A glutamate lies on one strand of this DUF1349 domain-containing protein, an acidic side chain in a site that also offers phenylalanines, small aliphatic residues and hydroxyl groups. A series of nanobody variants was ranked against that surface. Nothing was measured in the lab: the structures and the effects on binding are all computational predictions.

Target sequence: MSKPQRGGEPLELVGGPLGDLAFQWAGDRYHHQWRFAEQRASVSLLSVESDSETLWPLSPPLQQIHRQSFGDGREVIFGVGMAGRGHWSATFTLVPELKCWIVELACRAAVEPQDLVSTYRLQGQWTAAEEGAFRCDRGPSPLCVEAIGPGSTAELQADLLTIRPQQTAATATTQWAFRLRA

Starting nanobody: EVQLVESGGGLVQPGGSLTLSCAASGFTIRDYKTAWYRQAPGKKRELVAGIYLGGLTFYMDSVKGRFTISRDNAKNSVYLQMNSLRAEDTAVYYCATVDLFGPGYFKGEGDVDLWGQGTLVTVSS

Computed backbone of the complex, before any changes:
């Protein structure tokens, strides 16, 4: 048996053609994954998480999450957590009218962060599309992930996707964001 | 002193427009989830529109397409642009915040950390 669960209930948001987003408790934080049920071949993005001793984790450490539905088909999952001297916030928004997920991350820390990043292990055939964007061909409708906003970059090395803010500073909120478009 | 101050309310004819402002003092608005609520006479205070992390906004169905929430971090303020106003939009409008890094969110009034004093909007011919 794992340690007692605090905020440990699983949560899944069914996105249909936009894929399903699932959160699973793993020790001291959630891991999350997008899976695309309409794929002939396996296509997914799995968050890469750090352990509890890592001060600047490979992904925002989400320790409490909740879901809120809005009347226009938008679904939002909010997440927060802490590691080292940082506090993280995340918003995962399903936006059916734009056929995408929008993910917005923030960190506040009293010291200069050594690294702020969202890290995903990709499954499927992913290639570069344009600067800061990557696509997976999956039949008639490719899947695309891209950093959004003037302060975010995305890189893919083998099957490891990272999204980072371009600049960080002590005592300020740093934000970065990406879009997963189907 | 930590406070939110709304302004811009008033009397307007149906079909008219108003811009409400919410100025934050004593804290940085960027570090908070922010929303507008309203309370019509004899009704409970209800969520109207919210803005998170600068990029995403949310609206109740009855105002979507007519109202626009925005945030200006340099002026430490949040705005509500209200167009095509109707008599049912008559209410006291409140600015509200929840810590961006806390677990709270806009689900009724219970998680709100800070309320403004309110500004009255009256839509009448």
């Amino acid at each position: 048996m794992s340690k007692p669960q605090r905020g440990g209930e699983p949560l899944e948001l069914v996105g249909g053609p936009l894929g399903d987003l699932a959160f699973q408790w793993a020790g001291d934080r959630y891991h999350h994954q997008w899976r695309f049920a309409e794929q002939r071949a396996s296509v997914s993005l799995l968050s890469v998480e750090s352990d509890s001793e890592t001060l600047w984790p490979l992904s925002p450490p989400l320790q409490q999450i909740h879901r809120q539905s809005f009347g226009d088909g938008r679904e939002v999952i909010f997440g927060v957590g802490m590691a080292g001297r940082g506090h993280w916030s995340a918003t995962f928004t399903l936006v059916p009218e734009l056929k995408c997920w929008i993910v917005e991350l923030a960190c506040r820390a009293a010291v200069e962060p050594q690294d702020l990043v969202s890290t995903y292990r990709l499954q499927g055939q992913w290639t570069a599309a344009e600067e800061g964007a990557f696509r997976c061909d999956r039949g008639p409708s490719p899947l695309c992930v891209e950093a959004i906003g003037p302060g975010s970059t995305a890189e893919l090395q083998a099957d490891l996707l990272t999204i980072r803010p371009q600049q960080t500073a002590a005592t300020a909120t740093t934000q970065w964001a990406f879009r997963l478009r189907a | 002193e930590v406070q939110l101050v709304e302004s811009g309310g008033g009397l307007v004819q149906p079909g008219g427009s108003l811009t409400l402002s919410c100025a934050a003092s004593g804290f940085t608005i960027r570090d908070y989830k922010t929303a507008w609520y309203r309370q019509a006479p004899g009704k409970k205070r209800e969520l109207v529109a919210g803005i998170y992390l600068g990029g995403l906004t949310f609206y109740m169905d009855s105002v979507k397409g007519r109202f626009t929430i925005s945030r200006d971090n340099a002026k430490n303020s949040v705005y509500l642009q209200m167009n095509s106003l109707r008599a049912e939009d008559t209410a006291v409008y409140y600015c509200a915040t929840v810590d961006l890094f806390g677990p709270g969110y806009f689900k009724g009034e219970g998680d709100v950390d800070l309320w403004g004093q309110g500004t009255l909007v009256t839509v009448s011919s």

In the starting model, the binder's CDR2 lay beside that glutamate, target E104, while CDR1 hydrogen-bonded to target T173 and CDR3 spread across the strands. Residues are numbered sequentially along each chain, without an antibody scheme. Each variant was made from the best design so far, called the parent sequence.

Under L56I+G104M, predicted binding to the target was far worse. In the parent sequence, L56 of CDR2 rested on target T93 and I102, while G104 of CDR3 had no steady contact. The variant could not be placed reliably on the target, and the effects of the two swaps could not be separated.

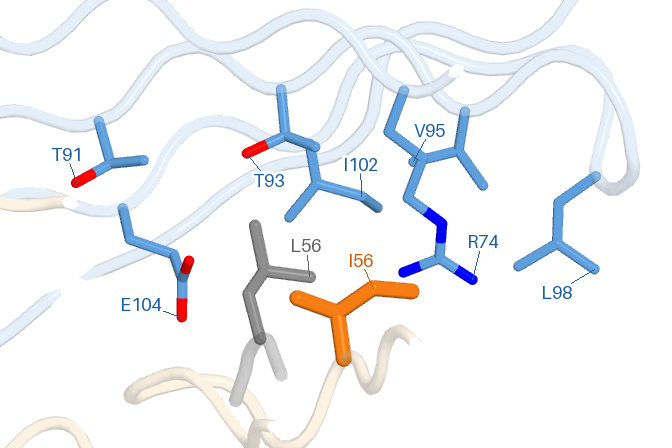
L56I, with the old side chain in gray, the new one in orange and target residues including T93, I102 and E104 in blue. Throughout, dashed lines are the polar contacts of just the one model drawn; some don't hold up in repeat predictions, and the text doesn't count them.

G54I, in CDR2, was computed to be unfavorable. Where glycine had made no lasting contact, isoleucine touched target E104 and I148 and formed a backbone hydrogen bond to E104. But the binder shifted, breaking its D31 hydrogen bond to target T173 and its K64 salt bridge to target D72. Those losses may have outweighed the local gain.

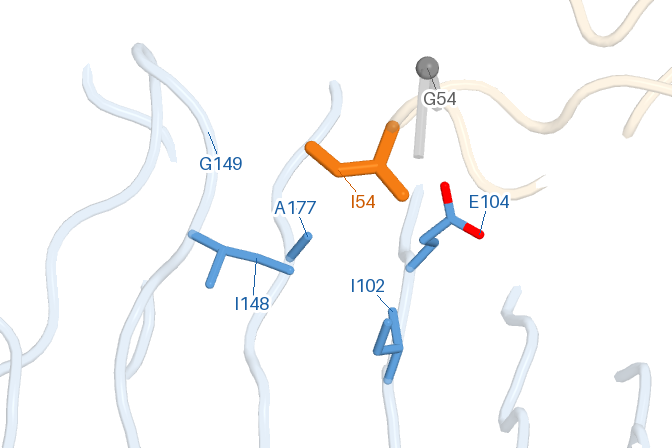
G54I beside target E104 and I148.

With F58I, the binder's engagement was predicted to be severely impaired. F58 in CDR2 had lain against target F70 and V76, and with isoleucine no dependable binding mode emerged. A side chain that branches next to the backbone may fit this hydrophobic patch poorly.

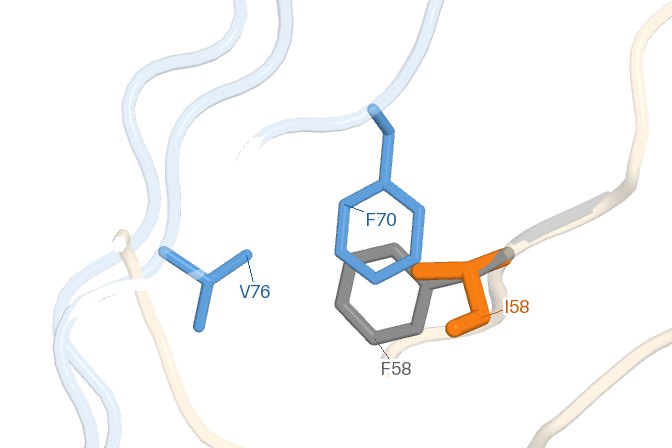
F58I with target F70 and V76.

Under L53F+Y105R, modelled binding was much worse. Binder L53 had leaned on target E104 and L105, and binder Y105 on target H66, Q68 and F78. The variant had no convincing placement. Either the extra bulk in CDR2 or the trade of a ring for a charge in CDR3 could have been responsible.

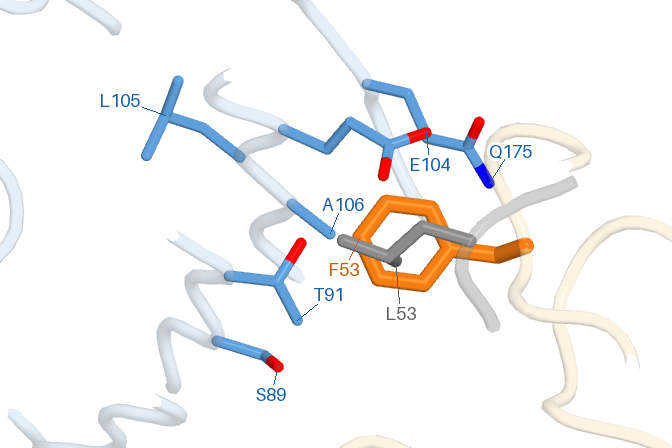
L53F among target S89, T91, E104, L105, A106 and Q175.

G55D was favorable in the prediction, and this variant became the parent sequence. The CDR2 glycine had grazed target E104, whereas the aspartate made no steady contact, and neighboring binder L56 gained a contact with target V76. The contacts hardly explain the gain, though replacing a flexible glycine may have steadied the loop.

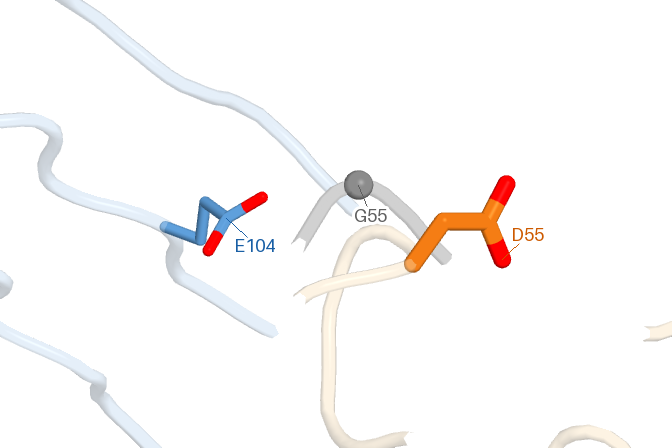
G55D near target E104.

When the binder took on G102N, its expected engagement was greatly impaired. The CDR3 glycine had just brushed target V80, and asparagine found no lasting partner. The binder moved: its P103 reached target V80, but its L53 left target L105 and A106, and its K64 left target D72. Asparagine may be too bulky for this spot in the loop.

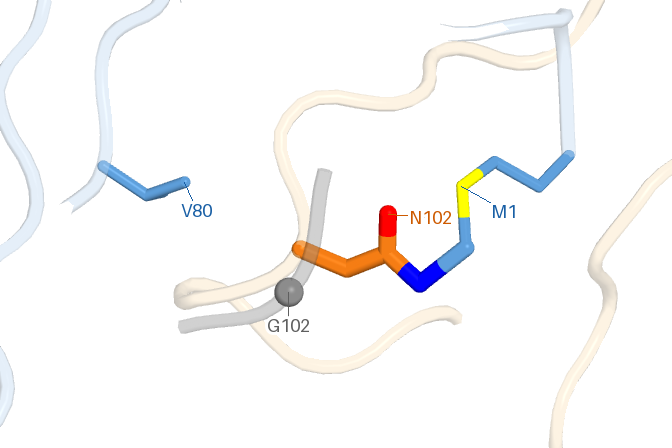
G102N with target M1 and V80.

Under Y52W+F58L, computed binding was far worse. Binder Y52 had hydrogen-bonded to target Q68 and rested on F78, while binder F58 met target F70. The pair removed a hydroxyl and enlarged one ring while removing another. No reliable complex resulted, and neither swap can be singled out.

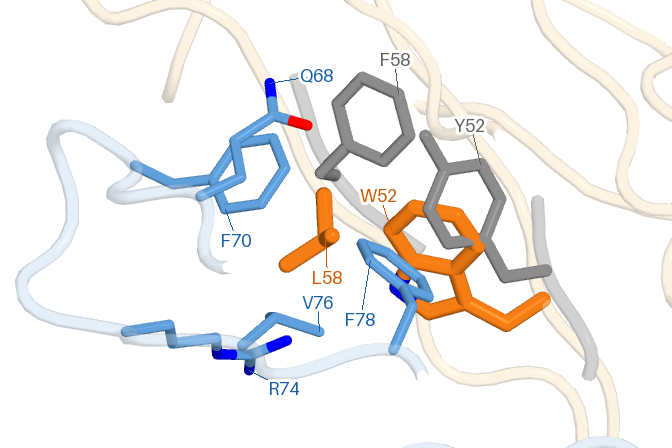
Y52W+F58L facing target Q68, F70 and F78.

L100Y was predicted to be strongly unfavorable. L100 in CDR3 had both touched target S89 and hydrogen-bonded to it through the backbone. The tyrosine variant found no clear position on the target, perhaps because the larger ring would not fit with the backbone held that close.

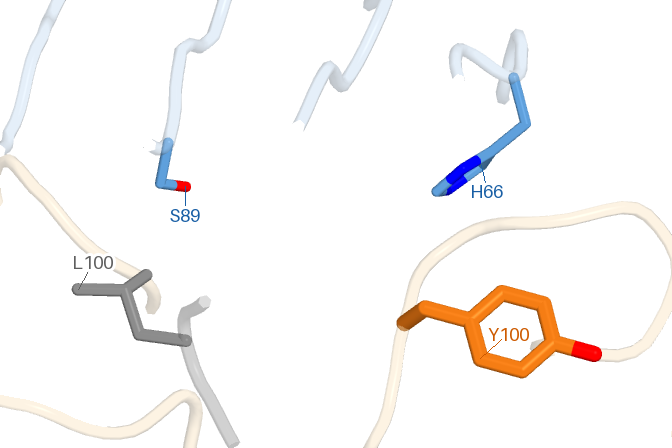
L100Y near target H66 and S89.

With L53S+P103I, modelled engagement was badly impaired. Binder L53 had covered target E104, L105, A106 and Q175, and binder P103 had met target Q64. The variant gave no trustworthy arrangement. Serine would supply much less nonpolar surface than leucine, but the proline was lost at the same time.

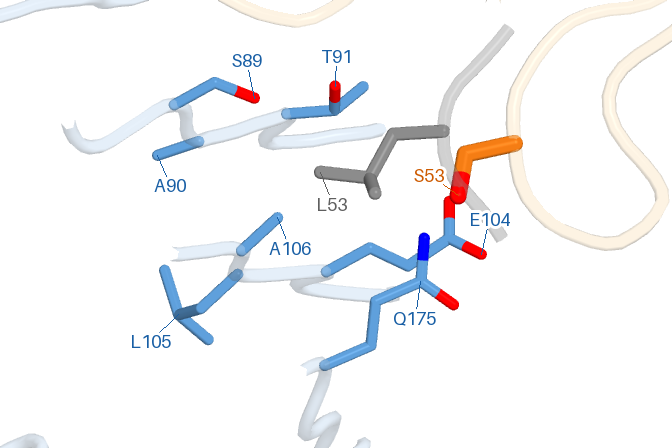
L53S with target residues including E104, L105, A106 and Q175.

Under P103I alone, predicted binding was worse. Isoleucine kept the contact with target Q64 and added H66, so the cost may lie in losing proline's restraint on the CDR3 backbone. The drop was smaller than with the preceding pair, suggesting that L53S had done harm of its own.

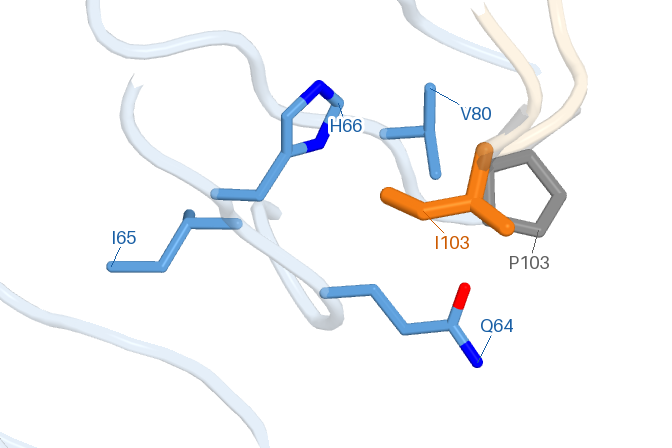
P103I beside target Q64, I65, H66 and V80.

Y52N had essentially no computed effect, and the parent sequence was kept. Tyrosine had engaged target Q68 and F78, whereas asparagine hydrogen-bonded to target E104 in a shifted complex. Binder L53 lost target L105 and A106, while CDR1 traded one hydrogen bond for others to the backbone of target G151 and T173. A similar ranking can hide a different interface.

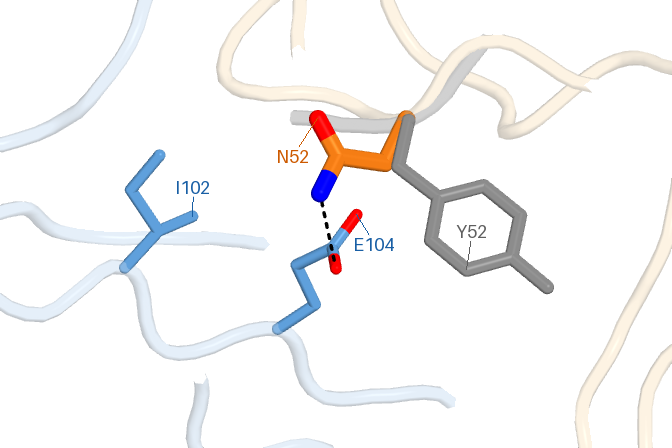
Y52N with target I102 and E104.

When the binder took on F58M, its engagement was predicted to be preserved. Methionine lay against target F70 as phenylalanine had, although binder K64 lost touch with target D72. A flexible, unbranched chain may follow this surface better than isoleucine did. The swap was not carried forward.

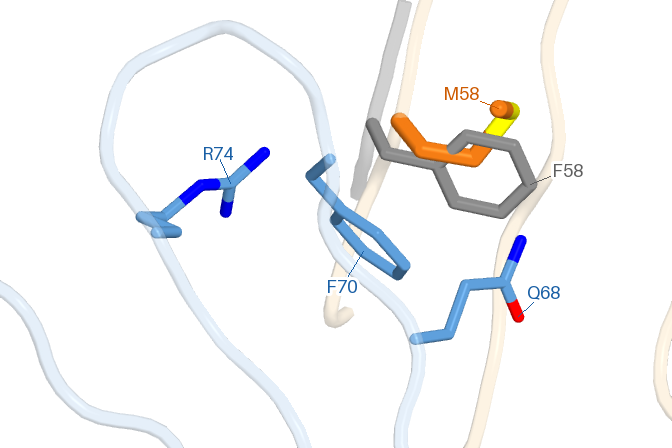
F58M near target Q68, F70 and R74.

Under G54I+L56I, modelled binding was better, and both swaps joined the parent sequence. Binder I54 turned glycine's glancing touch on target E104 into packing against E104 and Q175. Binder I56 kept leucine's contact with target T93 and exchanged V76 for I102 and E104. Both isoleucines made backbone hydrogen bonds to that glutamate, and binder Y52 and L53 gained target T91.

G54I had ranked worse alone, before G55D was present, so its value apparently depended on its neighbors. The result also casts suspicion on G104M, the earlier companion of L56I.

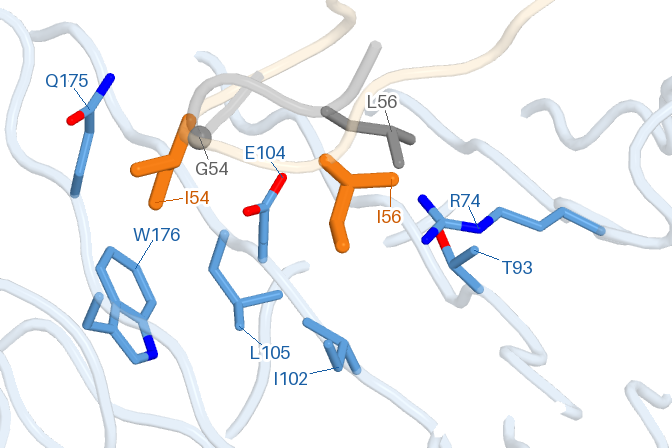
G54I+L56I against target T93, I102, E104 and Q175.

I56D+G104A was computed to be highly unfavorable. Binder I56 had sat against target T93, I102 and E104, and binder G104 had skimmed target F78. The variant could not be positioned with confidence. Aspartate would replace a nonpolar contact with a negative charge near the glutamate, but alanine may also have disturbed CDR3.

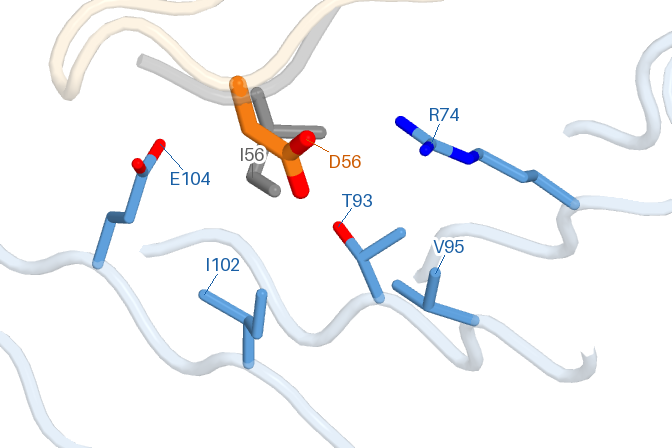
I56D with target residues including T93, I102 and E104.

With D31R, expected engagement was sharply impaired. D31 in CDR1 had hydrogen-bonded to target T173, and arginine left no credible complex. A long, positive side chain may suit neither that bond nor the nearby target R108.

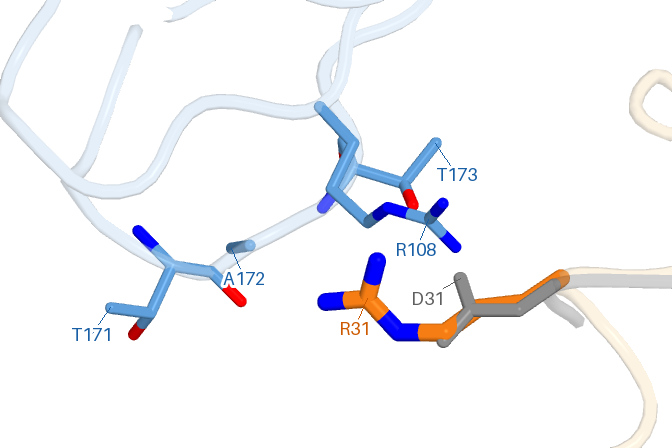
D31R near target R108, T171, A172 and T173.

Under G102S, predicted binding was better, and the swap entered the parent sequence. Serine only brushed target V80, as glycine had, while binder P103 gained a contact with that valine. The same contact had appeared with G102N, so it cannot be the whole explanation. The smaller serine may have supported the loop without displacing the binder.

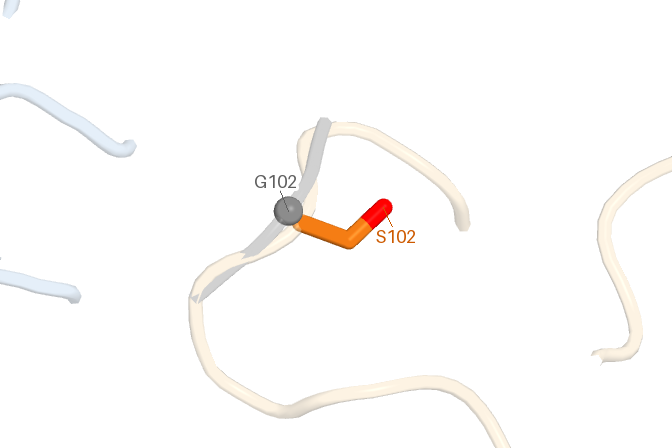
G102S, with no target residue close enough to be drawn.

F101V was unfavorable in the model. The CDR3 phenylalanine had spanned target H87, W88, S89, A106, C107, R108 and T173, of which valine reached only H87, S89 and R108. Binder L53 and P103 also lost contacts, and a new backbone hydrogen bond from binder D31 to target R108 apparently did not compensate. Valine was probably too small to fill the space.

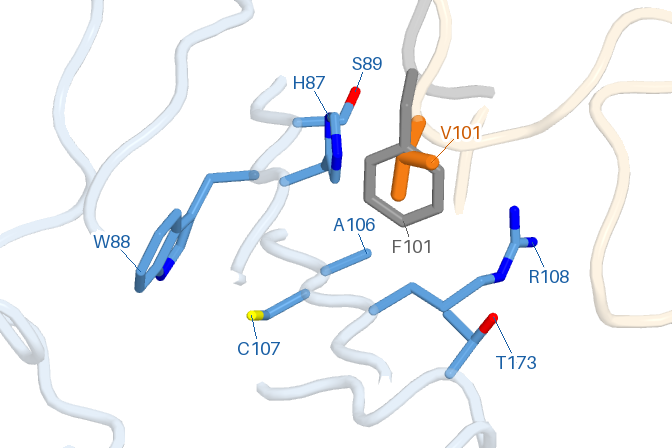
F101V among target H87, W88, S89, A106, C107, R108 and T173.

When the binder took on D55E, its computed engagement was preserved, and the parent sequence stayed as it was. Both acids made a backbone hydrogen bond to target E104. The longer side chain avoided aspartate's close approach to that like charge without a clear benefit, suggesting that the repulsion cost little.

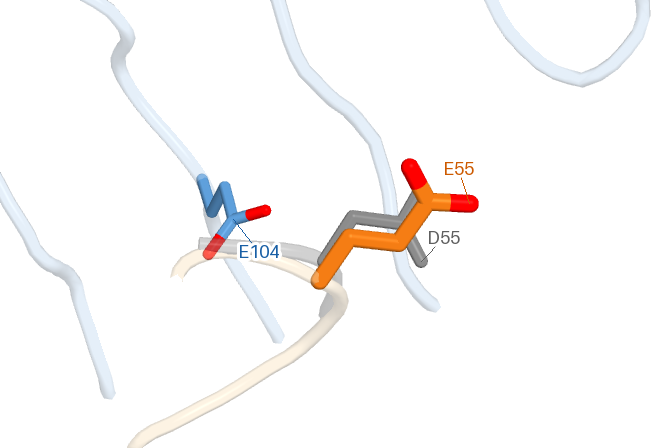
D55E beside target E104.

The best design overall carried G54I+G55D+L56I+G102S and was predicted to bind far better than the start, with a confidently modelled interface.

Final nanobody: EVQLVESGGGLVQPGGSLTLSCAASGFTIRDYKTAWYRQAPGKKRELVAGIYLIDITFYMDSVKGRFTISRDNAKNSVYLQMNSLRAEDTAVYYCATVDLFSPGYFKGEGDVDLWGQGTLVTVSS

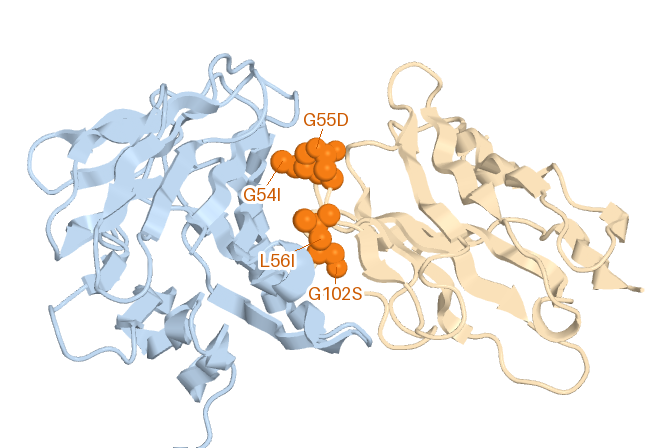
The whole final complex, with the target in pale blue, the binder in pale orange and the side chains that differ from the start as orange spheres.

For this target, the predictions favor a CDR2 that hydrogen-bonds to target E104 through the backbone of binder positions 54 to 56, with aliphatic side chains at 53, 54 and 56 packed around it. The two isoleucines were favored as a pair, with either acid between them. Binder position 58 suits phenylalanine or methionine against target F70, and position 52 accepted asparagine for tyrosine, though in a shifted complex. In CDR3, the models favor a large ring at 101, leucine at 100, a small serine at 102 and proline at 103. Binder D31, D99 and Y105 complete the interface at target T173, R108 and F78, respectively.

The predictions argue against giving the binder arginine at 31, isoleucine at 58 or 103, tyrosine at 100, valine at 101 or asparagine at 102. Replacing binder L53, G104 or Y105, or putting tryptophan at 52 or aspartate at 56, also looks risky, although those swaps were only seen in pairs.